Mutating a minibinder against a PilZ domain-containing protein

The target is a PilZ domain-containing protein with this sequence: MSSSSSQGRDKRVYPRIQVALTAHCRIGNRFIRDAVADLSEGGLYLRTREPAREGTAVRVALALPFADGPRYCTLVGSVARVDRDSRGLTKGLGVSFETIETEVPDREALKGFLAKAG

The starting binder has this sequence: SIVEILDKMSREQLRIFAKYLYNVLEGGDIEEIEKAAEELMEEGFDEETVEEIAKALKELSPKRRKQLAKFIETLLEMFDS

The predicted pose of the binder on its target:
Amino acid sequence: MSSSSSQGRDKRVYPRIQVALTAHCRIGNRFIRDAVADLSEGGLYLRTREPAREGTAVRVALALPFADGPRYCTLVGSVARVDRDSRGLTKGLGVSFETIETEVPDREALKGFLAKAG
Amino acid sequence: SIVEILDKMSREQLRIFAKYLYNVLEGGDIEEIEKAAEELMEEGFDEETVEEIAKALKELSPKRRKQLAKFIETLLEMFDS
Repeated sequence: MSSSSSQGRDKRVYPRIQVALTAHCRIGNRFIRDAVADLSEGGLYLRTREPAREGTAVRVALALPFADGPRYCTLVGSVARVDRDSRGLTKGLGVSFETIETEVPDREALKGFLAKAG
Repeated sequence: SIVEILDKMSREQLRIFAKYLYNVLEGGDIEEIEKAAEELMEEGFDEETVEEIAKALKELSPKRRKQLAKFIETLLEMFDS
């Protein structure tokens, strides 16, 4: 259920947690591996120099650490934001996940990781 | 750990690993894991890497082994598509 609050401020629904993970990503036609700076139920921030445009399709594969071994999830989404340095070169990408295309077990693994990593 | 090893594998190393891992997971026993480890060494994986792979596979439940295989398949699809 989406929030109906609309007082001119748009606080994000999903808090972001700082993490130390490698993301394996397909961004458009390119495959990259780069560090995840933060992660939430709704997205992640990828520290990367890879150029991309907002709206580019992204598939992300993560190996989430749990005490009894890693659990894996694949998330589908798109580039929601491109962060650039002072010279205009990409320094990071915000990725927004699409809940409809993410399998339910993958979503539960992500939720469990975030609840423990907090 | 197996995650750190996977993070460093090249596309070709992942392809080779998946080939032997899928055969082992379909058979599922420790003897087959050790045979796959020997085959990985013949393909050029170093002994420490192969020992960590074999140890990790022996410690994983059947469910977790299948999840690992699916993850590697996903990574290969990302390389190839």

Every structure and every effect on binding described here is computed, not measured.

In the starting binder, our first template, Arg64 forms a salt bridge with target Asp68, and Ser81 has a backbone hydrogen bond with target Arg26. After Arg64Asn and Ser81Asp, does predicted binding go down? Yes, it goes down, and the template stays. Asn64 hardly reaches Asp68, while Asp81 rests against Arg26 without the hydrogen bond. Losing the charge pair may outweigh any relief from removing a positive charge near target Arg71.

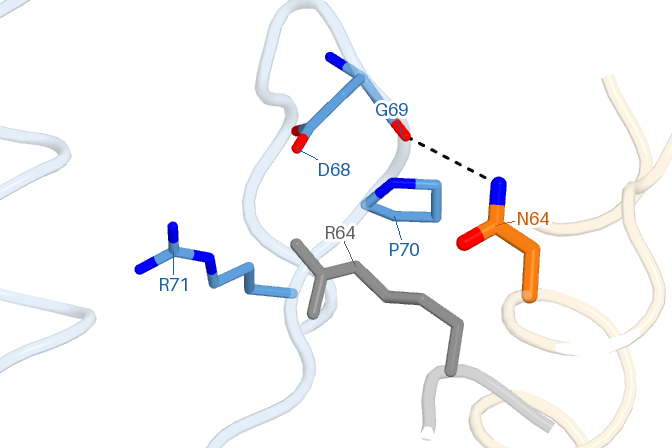
Arg64Asn near target Asp68 and Arg71, with the old side chain gray, the new one orange and target residues blue. Dashes in these pictures mark polar contacts in a single prediction; a bond that most other predictions lack is treated as absent in the text.

Binder Phe71, in helix 5, lies against target Ala61, Leu62, Ala63 and Tyr72. Binder Leu75 touches target His24, and Leu6 grazes target His24 and Arg33. Do Leu6Met, Phe71Tyr and Leu75Ile leave the target bound more firmly? No, less firmly, by prediction. Met6 gains a backbone hydrogen bond with Arg33 and Ile75 adds Ala61, but Tyr71 loses Ala63. The hydroxyl may fit this nonpolar patch awkwardly here, though its effect is not isolated.

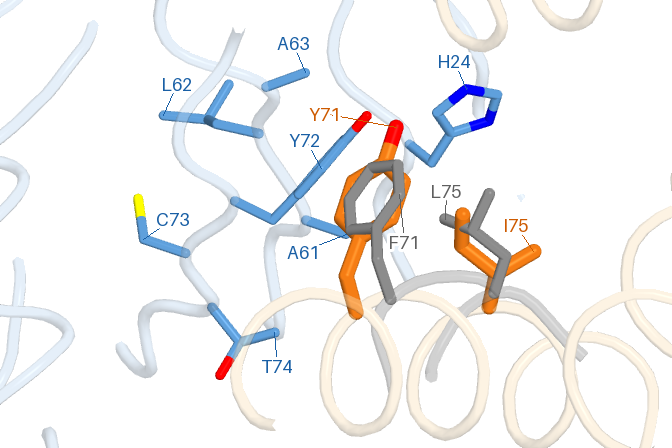
Phe71Tyr and Leu75Ile beside target His24, Ala61, Leu62, Ala63 and Tyr72.

Along helix 5, Leu68 touches target Tyr72, Glu77 pairs with target Arg59, and Phe79 meets target Phe31 and Arg33. What are Leu68Asp, Glu77Met and Phe79Val likely to do to binding? They are predicted to diminish it greatly. Asp68 hydrogen-bonds to Tyr72, but the salt bridge disappears and Val79 keeps only Phe31. One hydrogen bond probably cannot repay these losses and the cost of drawing a charge out of water.

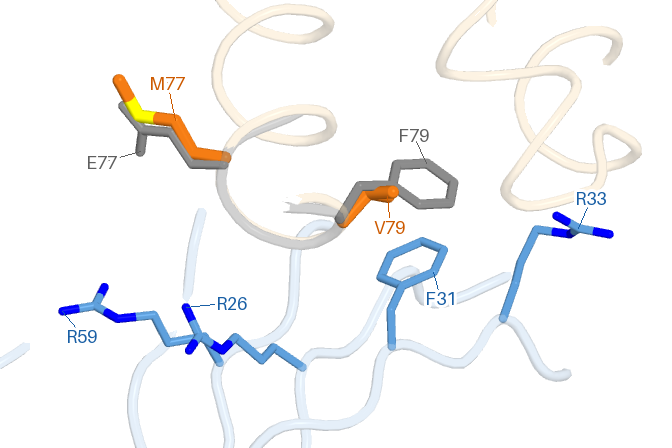
Phe79Val and Glu77Met with target Arg26, Phe31, Arg33 and Arg59.

Binder Gln67 touches target Tyr72, Leu75 touches target His24, and Met78 sits among target Arg26, Phe31, Arg59, Val60 and Ala61. Judge the mutant with Gln67Ala, Leu75Ile and Met78Phe: does modelled binding drop? No, it climbs, and this mutant becomes the template. Phe78 keeps methionine's contacts, including a backbone hydrogen bond with Arg26, and adds target His24 and Cys25. Ile75 adds Phe31, and Ala67 still meets Tyr72. The broad ring plausibly covers these strands more fully, although the three mutations share the credit.

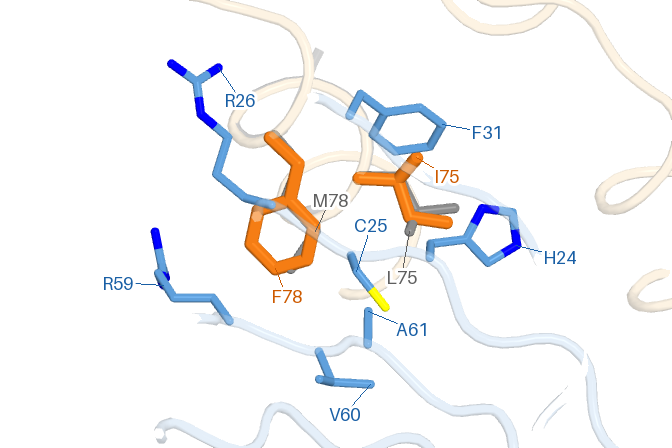
Met78Phe and Leu75Ile among target His24, Cys25, Arg26, Phe31 and Arg59.

Asp7, in helix 1, touches target Thr22 and hydrogen-bonds with target His24 and, through backbone, Arg33. Binder Arg64 holds target Asp68, and Phe79 touches target Phe31. After Asp7Gln, Arg64Tyr and Phe79Met, does predicted binding go down? Yes, a long way. Gln7 bonds to Thr22 instead of His24, Tyr64 leaves Asp68 for target Arg71, and Met79 stays on Phe31. The lost salt bridge is again a possible cause.

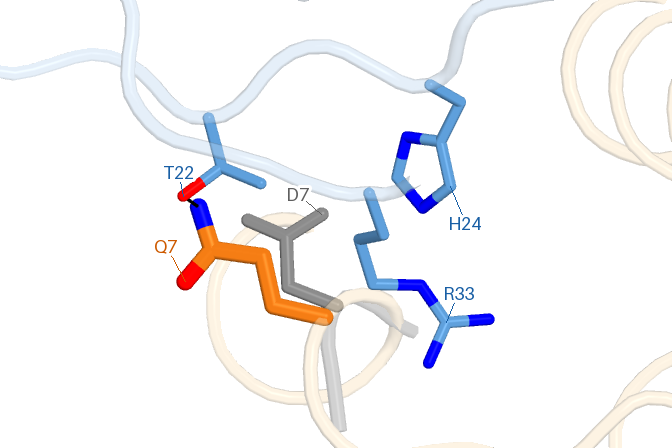
Asp7Gln beside target Thr22, His24 and Arg33.

The template retains those contacts at Asp7 and Arg64, while its Thr74 only brushes Ala61 and Thr74 of the target. Would Asp7Pro, Arg64Val and Thr74Ser hold the target more firmly? No, far less firmly in the prediction, which finds no reliable placement for the binder. There are no contacts to interpret, but proline tends to disrupt helices, and valine cannot form a salt bridge.

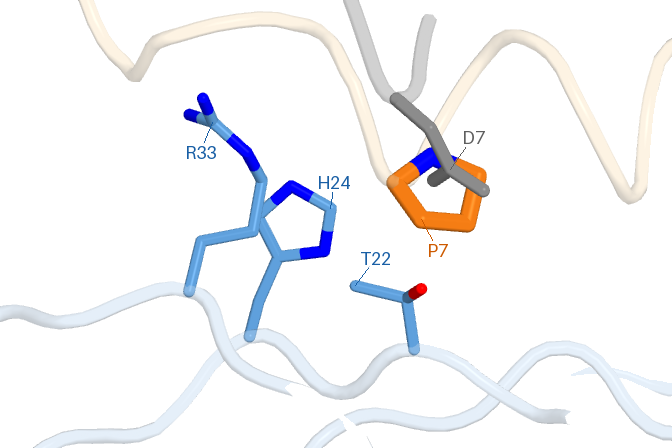
The Asp7Pro site with target Thr22, His24 and Arg33.

Binder Asp7 bonds to target His24, while Phe78 and Phe79 both touch target Phe31. What are Asp7Glu, Phe78Ile and Phe79Tyr likely to do? They are expected to diminish binding. Glu7 loses the His24 hydrogen bond and Tyr79 makes one, but binder positions 75 and 78 both lose Phe31, and Ile78 also loses target Val60. This suggests that a shorter, branched side chain cannot cover the same surface as the ring.

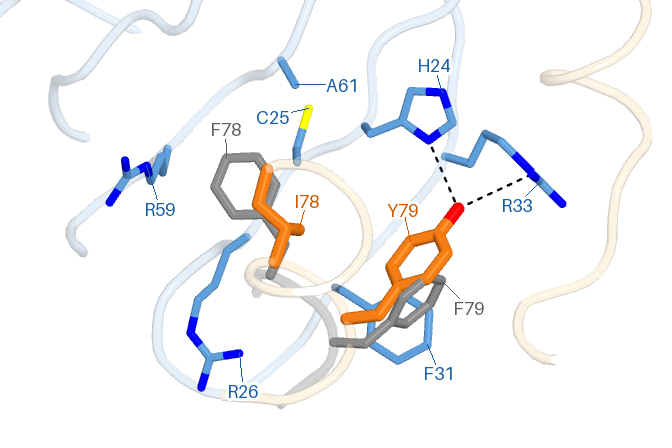
Phe78Ile and Phe79Tyr near target His24, Arg26, Phe31 and Arg59.

Binder Glu39, in helix 3, has no lasting target contact, Phe71 covers the patch around target Ala61, and Ser81 now just grazes target Arg26. Judge Glu39Lys, Phe71Tyr and Ser81Asn together: does computed binding drop? No, it holds about steady, and the template is kept. Tyr71 preserves the ring's contacts, including target Ala63, and Asn81 makes a backbone hydrogen bond with Arg26. Tyrosine seems tolerable when the packing survives.

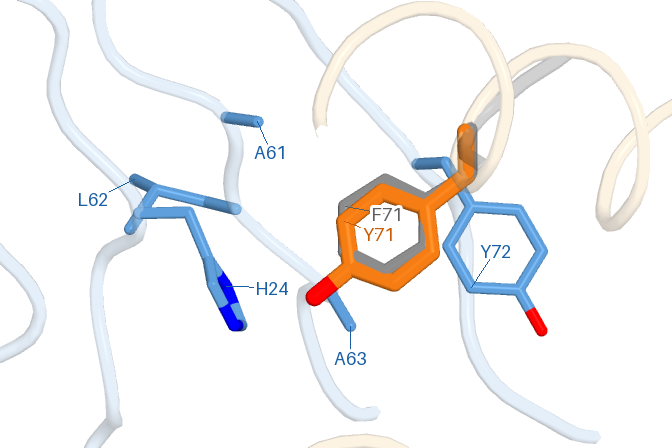
Phe71Tyr against target Ala61, Leu62, Ala63 and Tyr72.

Binder Lys8 skims target Arg33, Ile30 has no regular partner on the target, and Leu68 rests on target Tyr72. After Lys8Gln, Ile30Glu and Leu68His, does predicted binding go down? Yes, sharply. His68 keeps the Tyr72 contact and adds a hydrogen bond, so the contacts do not explain the fall. Position 68 may prefer leucine, or a charge at 30 may unsettle the binder's fold.

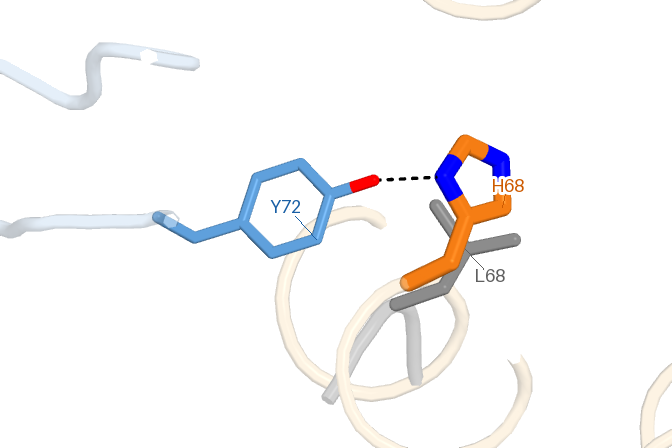
Leu68His next to target Tyr72.

Val3, in helix 1, nestles against target Ala63 and Pro70, and Leu68 meets target Tyr72. Do Val3Asp and Leu68Tyr give a firmer hold than the template? No, the modelled hold is much weaker. Tyr68 stays on Tyr72, but Asp3 scarcely reaches its former partners, and binder Phe71 loses Ala63. A carboxylate is probably a poor match for this nonpolar spot.

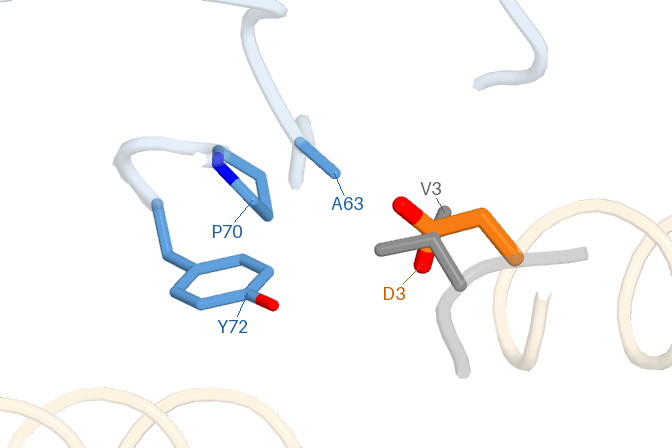
Val3Asp near target Ala63, Pro70 and Tyr72.

Binder Asp7 engages target Thr22, His24 and Arg33, whereas Arg11, in helix 2, makes no consistent contact. What are Asp7Glu and Arg11Asn likely to do to binding? They are predicted to enhance it, and both enter the template. Glu7 keeps only Thr22, and binder Phe71 slips off target Ala63. However, Asn11 lies against target Phe31 and hydrogen-bonds to Arg33, which binder Leu14 now touches too. A neutral amide plausibly suits Arg33 better than another positive charge, though neither mutation is tested alone.

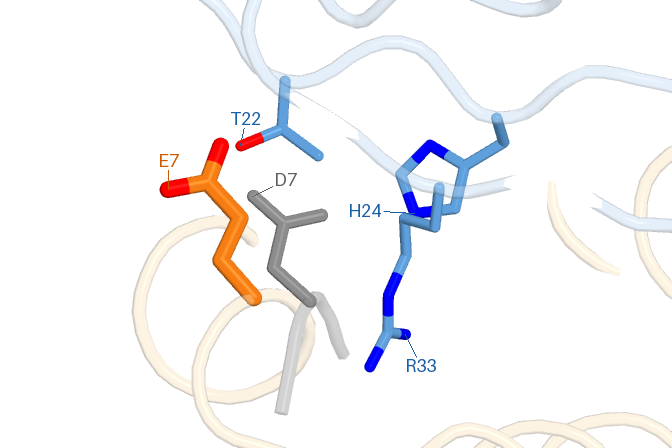
Asp7Glu beside target Thr22, His24 and Arg33.

Binder Leu6 brushes target Arg33, Leu21 has no stable target contact, and Phe71 now covers target Ala61, Leu62 and Tyr72. Judge the mutant with Leu6Met, Leu21Gln and Phe71Tyr: does predicted binding drop? Yes, steeply. Met6 gains a backbone hydrogen bond with Arg33, and Tyr71 bonds to target His24 but loses Leu62. Binder Val3 also loses target Pro70. Poorer packing may be responsible, or Gln21 may disturb the binder's own helices.

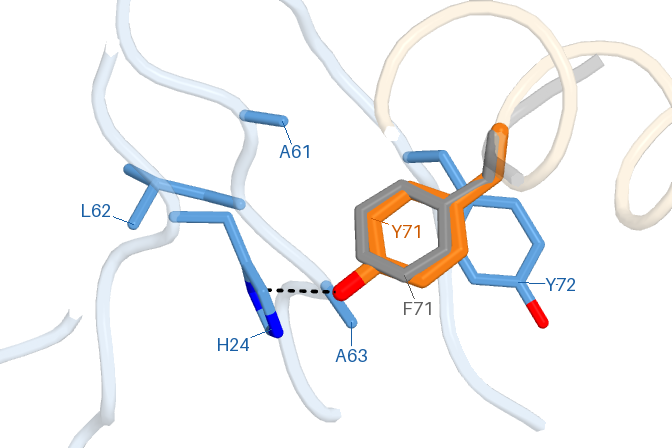
Phe71Tyr with target His24, Ala61, Leu62 and Tyr72.

Binder Leu68 and Phe79 lean on the target's Tyr72 and Phe31 rings, respectively. After Leu68Arg and Phe79Met, does computed binding go down? Yes, by a wide margin. Both new residues keep the same partners, so the contacts leave this unexplained. Perhaps long, flexible side chains touch these rings without fitting them as well.

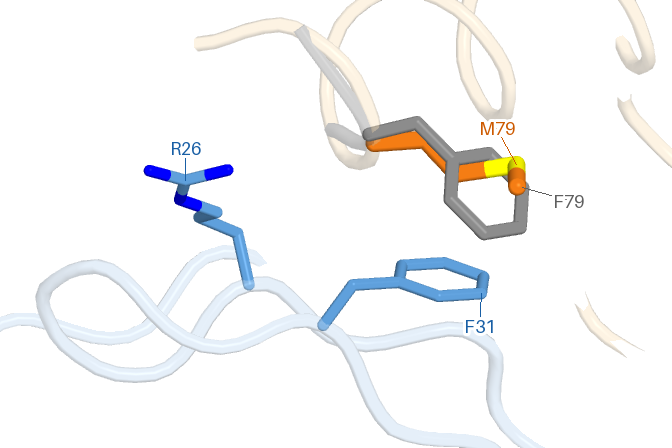
Phe79Met near target Arg26 and Phe31.

Binder Leu14 touches target Arg33, Phe71 spans target Ala61, Leu62 and Tyr72, and Ser81 has a backbone hydrogen bond with target Arg26. Is the target bound more firmly with Leu14Asp, Phe71Val and Ser81Phe? No, it is predicted to be bound far less firmly, and no trustworthy arrangement of the complex emerges. Valine may leave a gap where the ring sat, and aspartate may destabilize helix 2, but both ideas are conjecture.

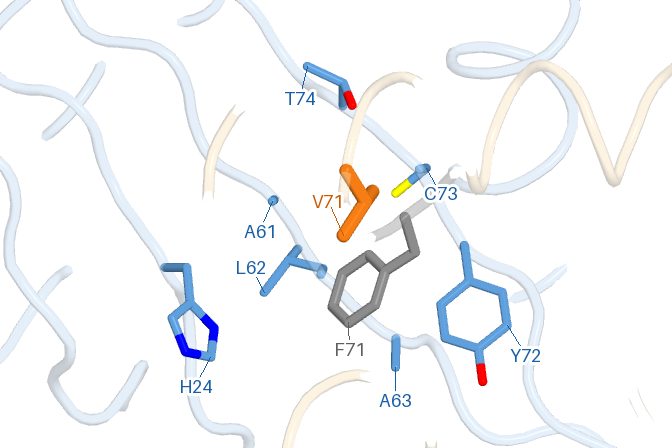
The Phe71Val site with target Ala61, Leu62, Ala63 and Tyr72.

Met9, in a binder loop, makes a backbone hydrogen bond with target Arg33, while Ala67 and Leu68 touch target Tyr72. What should Met9Gln, Ala67Tyr and Leu68Met do to binding? The prediction is that they diminish it severely. All of those contacts persist and so offer no explanation. Crowding near Tyr72, or the loss of methionine's packing within the binder, is possible.

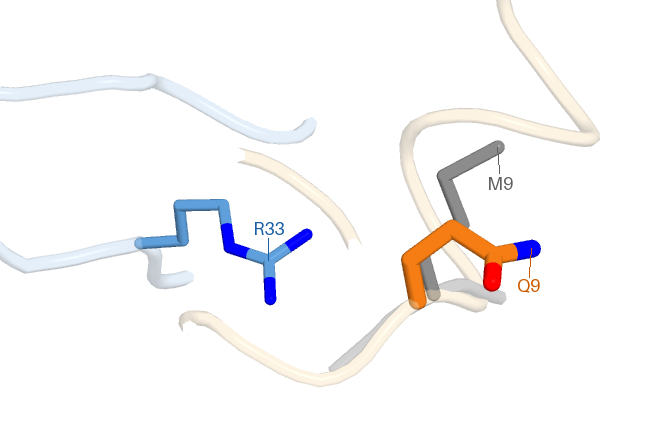
Met9Gln beside target Arg33.

Binder Ile30, in helix 3, lacks a regular target contact, and Leu68 sits on target Tyr72. Judge the mutant with Ile30Glu and Leu68Arg: does modelled binding drop? Yes, heavily. Arg68 still lies on Tyr72 and even hydrogen-bonds to it, while Glu30 finds no partner. The contacts show no clear cause, but each mutation puts a charge in place of a hydrophobic side chain, which could cost either fit or folding.

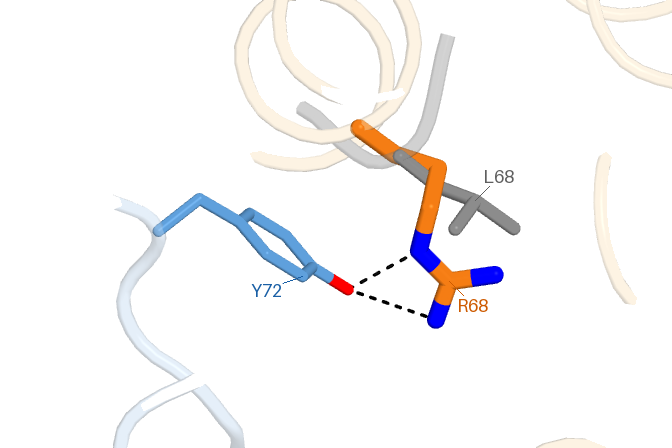
Leu68Arg next to target Tyr72.

Binder Ala67 and Phe71 share target Tyr72, and Glu77 now only skims target Arg26 and Arg59. Do Ala67Asn, Phe71Met and Glu77Phe make for a firmer complex? No, the predicted complex is far weaker, and its geometry is too uncertain to read. Losing the ring at 71 is a reasonable suspect, as with valine, though the other mutations may contribute.

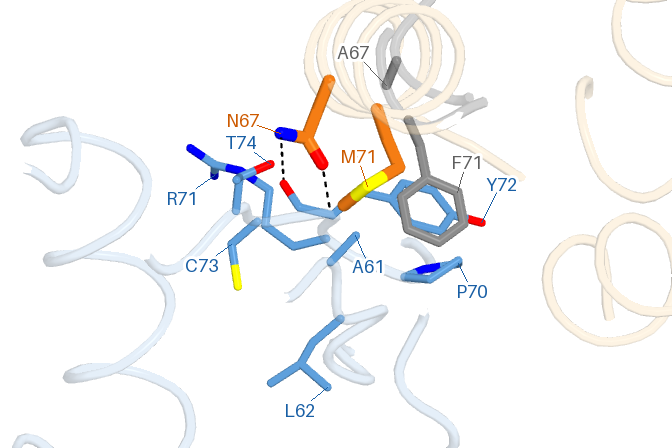
The Phe71Met and Ala67Asn sites with target Ala61, Leu62, Pro70 and Tyr72.

The binder's Thr74 lightly touches target Ala61 and Thr74, its Glu77 grazes target Arg26 and Arg59, and its Ser81 bonds with Arg26. After Thr74Glu, Glu77Trp and Ser81Ala, does predicted binding go down? Yes, it falls far. Glu74 gains a salt bridge with Arg59, but Trp77 finds little to touch, Ala81 loses the backbone hydrogen bond, and binder Ile75 loses target Phe31. The new charge pair apparently cannot offset the rest.

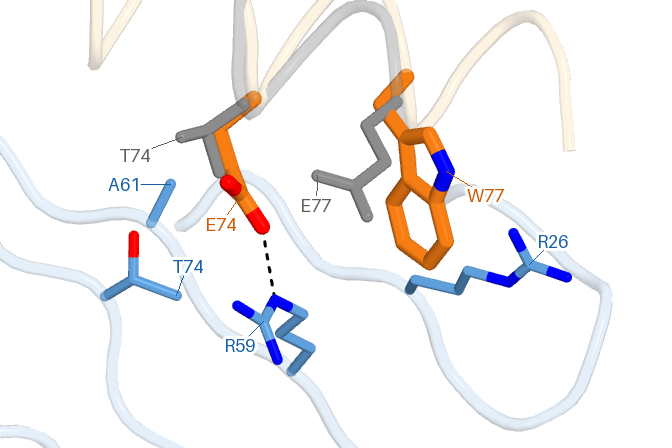
Thr74Glu and Glu77Trp near target Arg26, Arg59, Ala61 and Thr74.

Binder Val3 meets target Ala63 and Pro70, Leu6 brushes target Arg33, and Phe71 covers target Ala61, Leu62 and Tyr72. What are Val3Tyr, Leu6Met and Phe71Leu likely to do? They are expected to diminish binding greatly. Hydrogen bonds appear with target Arg33 and Thr74, but Tyr3 loses Pro70, Leu71 loses Leu62, and binder Phe78 loses Ala61. Side-chain shape seems to matter here as well as hydrophobicity.

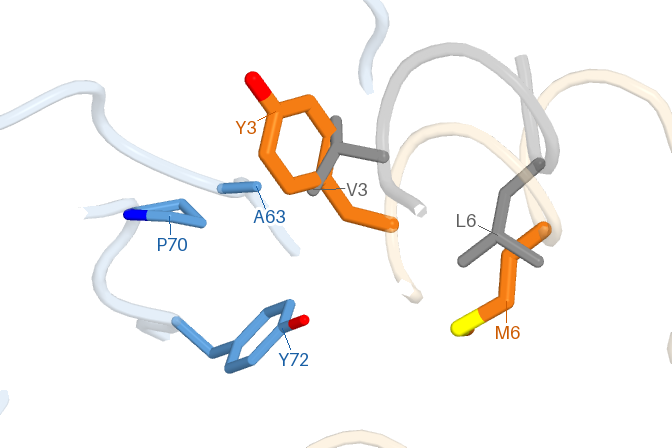
Val3Tyr and Leu6Met with target Ala63, Pro70 and Tyr72.

The best design carries Asp7Glu, Arg11Asn, Gln67Ala, Leu75Ile and Met78Phe. It is predicted to bind far better than the starting binder, and its interface is modelled with confidence. Its sequence is: SIVEILEKMSNEQLRIFAKYLYNVLEGGDIEEIEKAAEELMEEGFDEETVEEIAKALKELSPKRRKALAKFIETILEFFDS

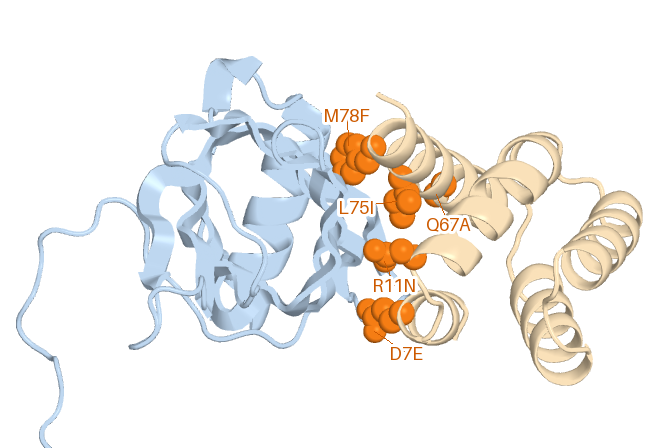
The final complex, with the target pale blue, the binder pale orange and the side chains that differ from the start as orange spheres.

The predictions favor a binder that lays hydrophobic side chains across the target's strands. Helix 5 supplies most of them: Phe78 over the surface around target His24, Phe31 and Arg59, Ile75 and Phe79 on target Phe31, Phe71 on target Ala61, Leu62 and Tyr72, and a small Ala67 with Leu68 on that same tyrosine. Helix 1 adds a compact Val3 against target Ala63 and Pro70. Around this core, they favor a neutral Asn11 and a nonpolar Leu14 at target Arg33, Glu7 on target Thr22, Arg64 near target Asp68, and backbone hydrogen bonds at binder positions 9 and 81.

The predictions argue against replacing Leu68 or Arg64, giving up the rings at 71, 78 or 79, and putting charged or polar residues at hydrophobic binder positions such as 3, 14, 21 and 30. Because the mutations always come in groups, each of these preferences is an inference. Across the mutants, trading close packing for an extra hydrogen bond or salt bridge is seldom favored.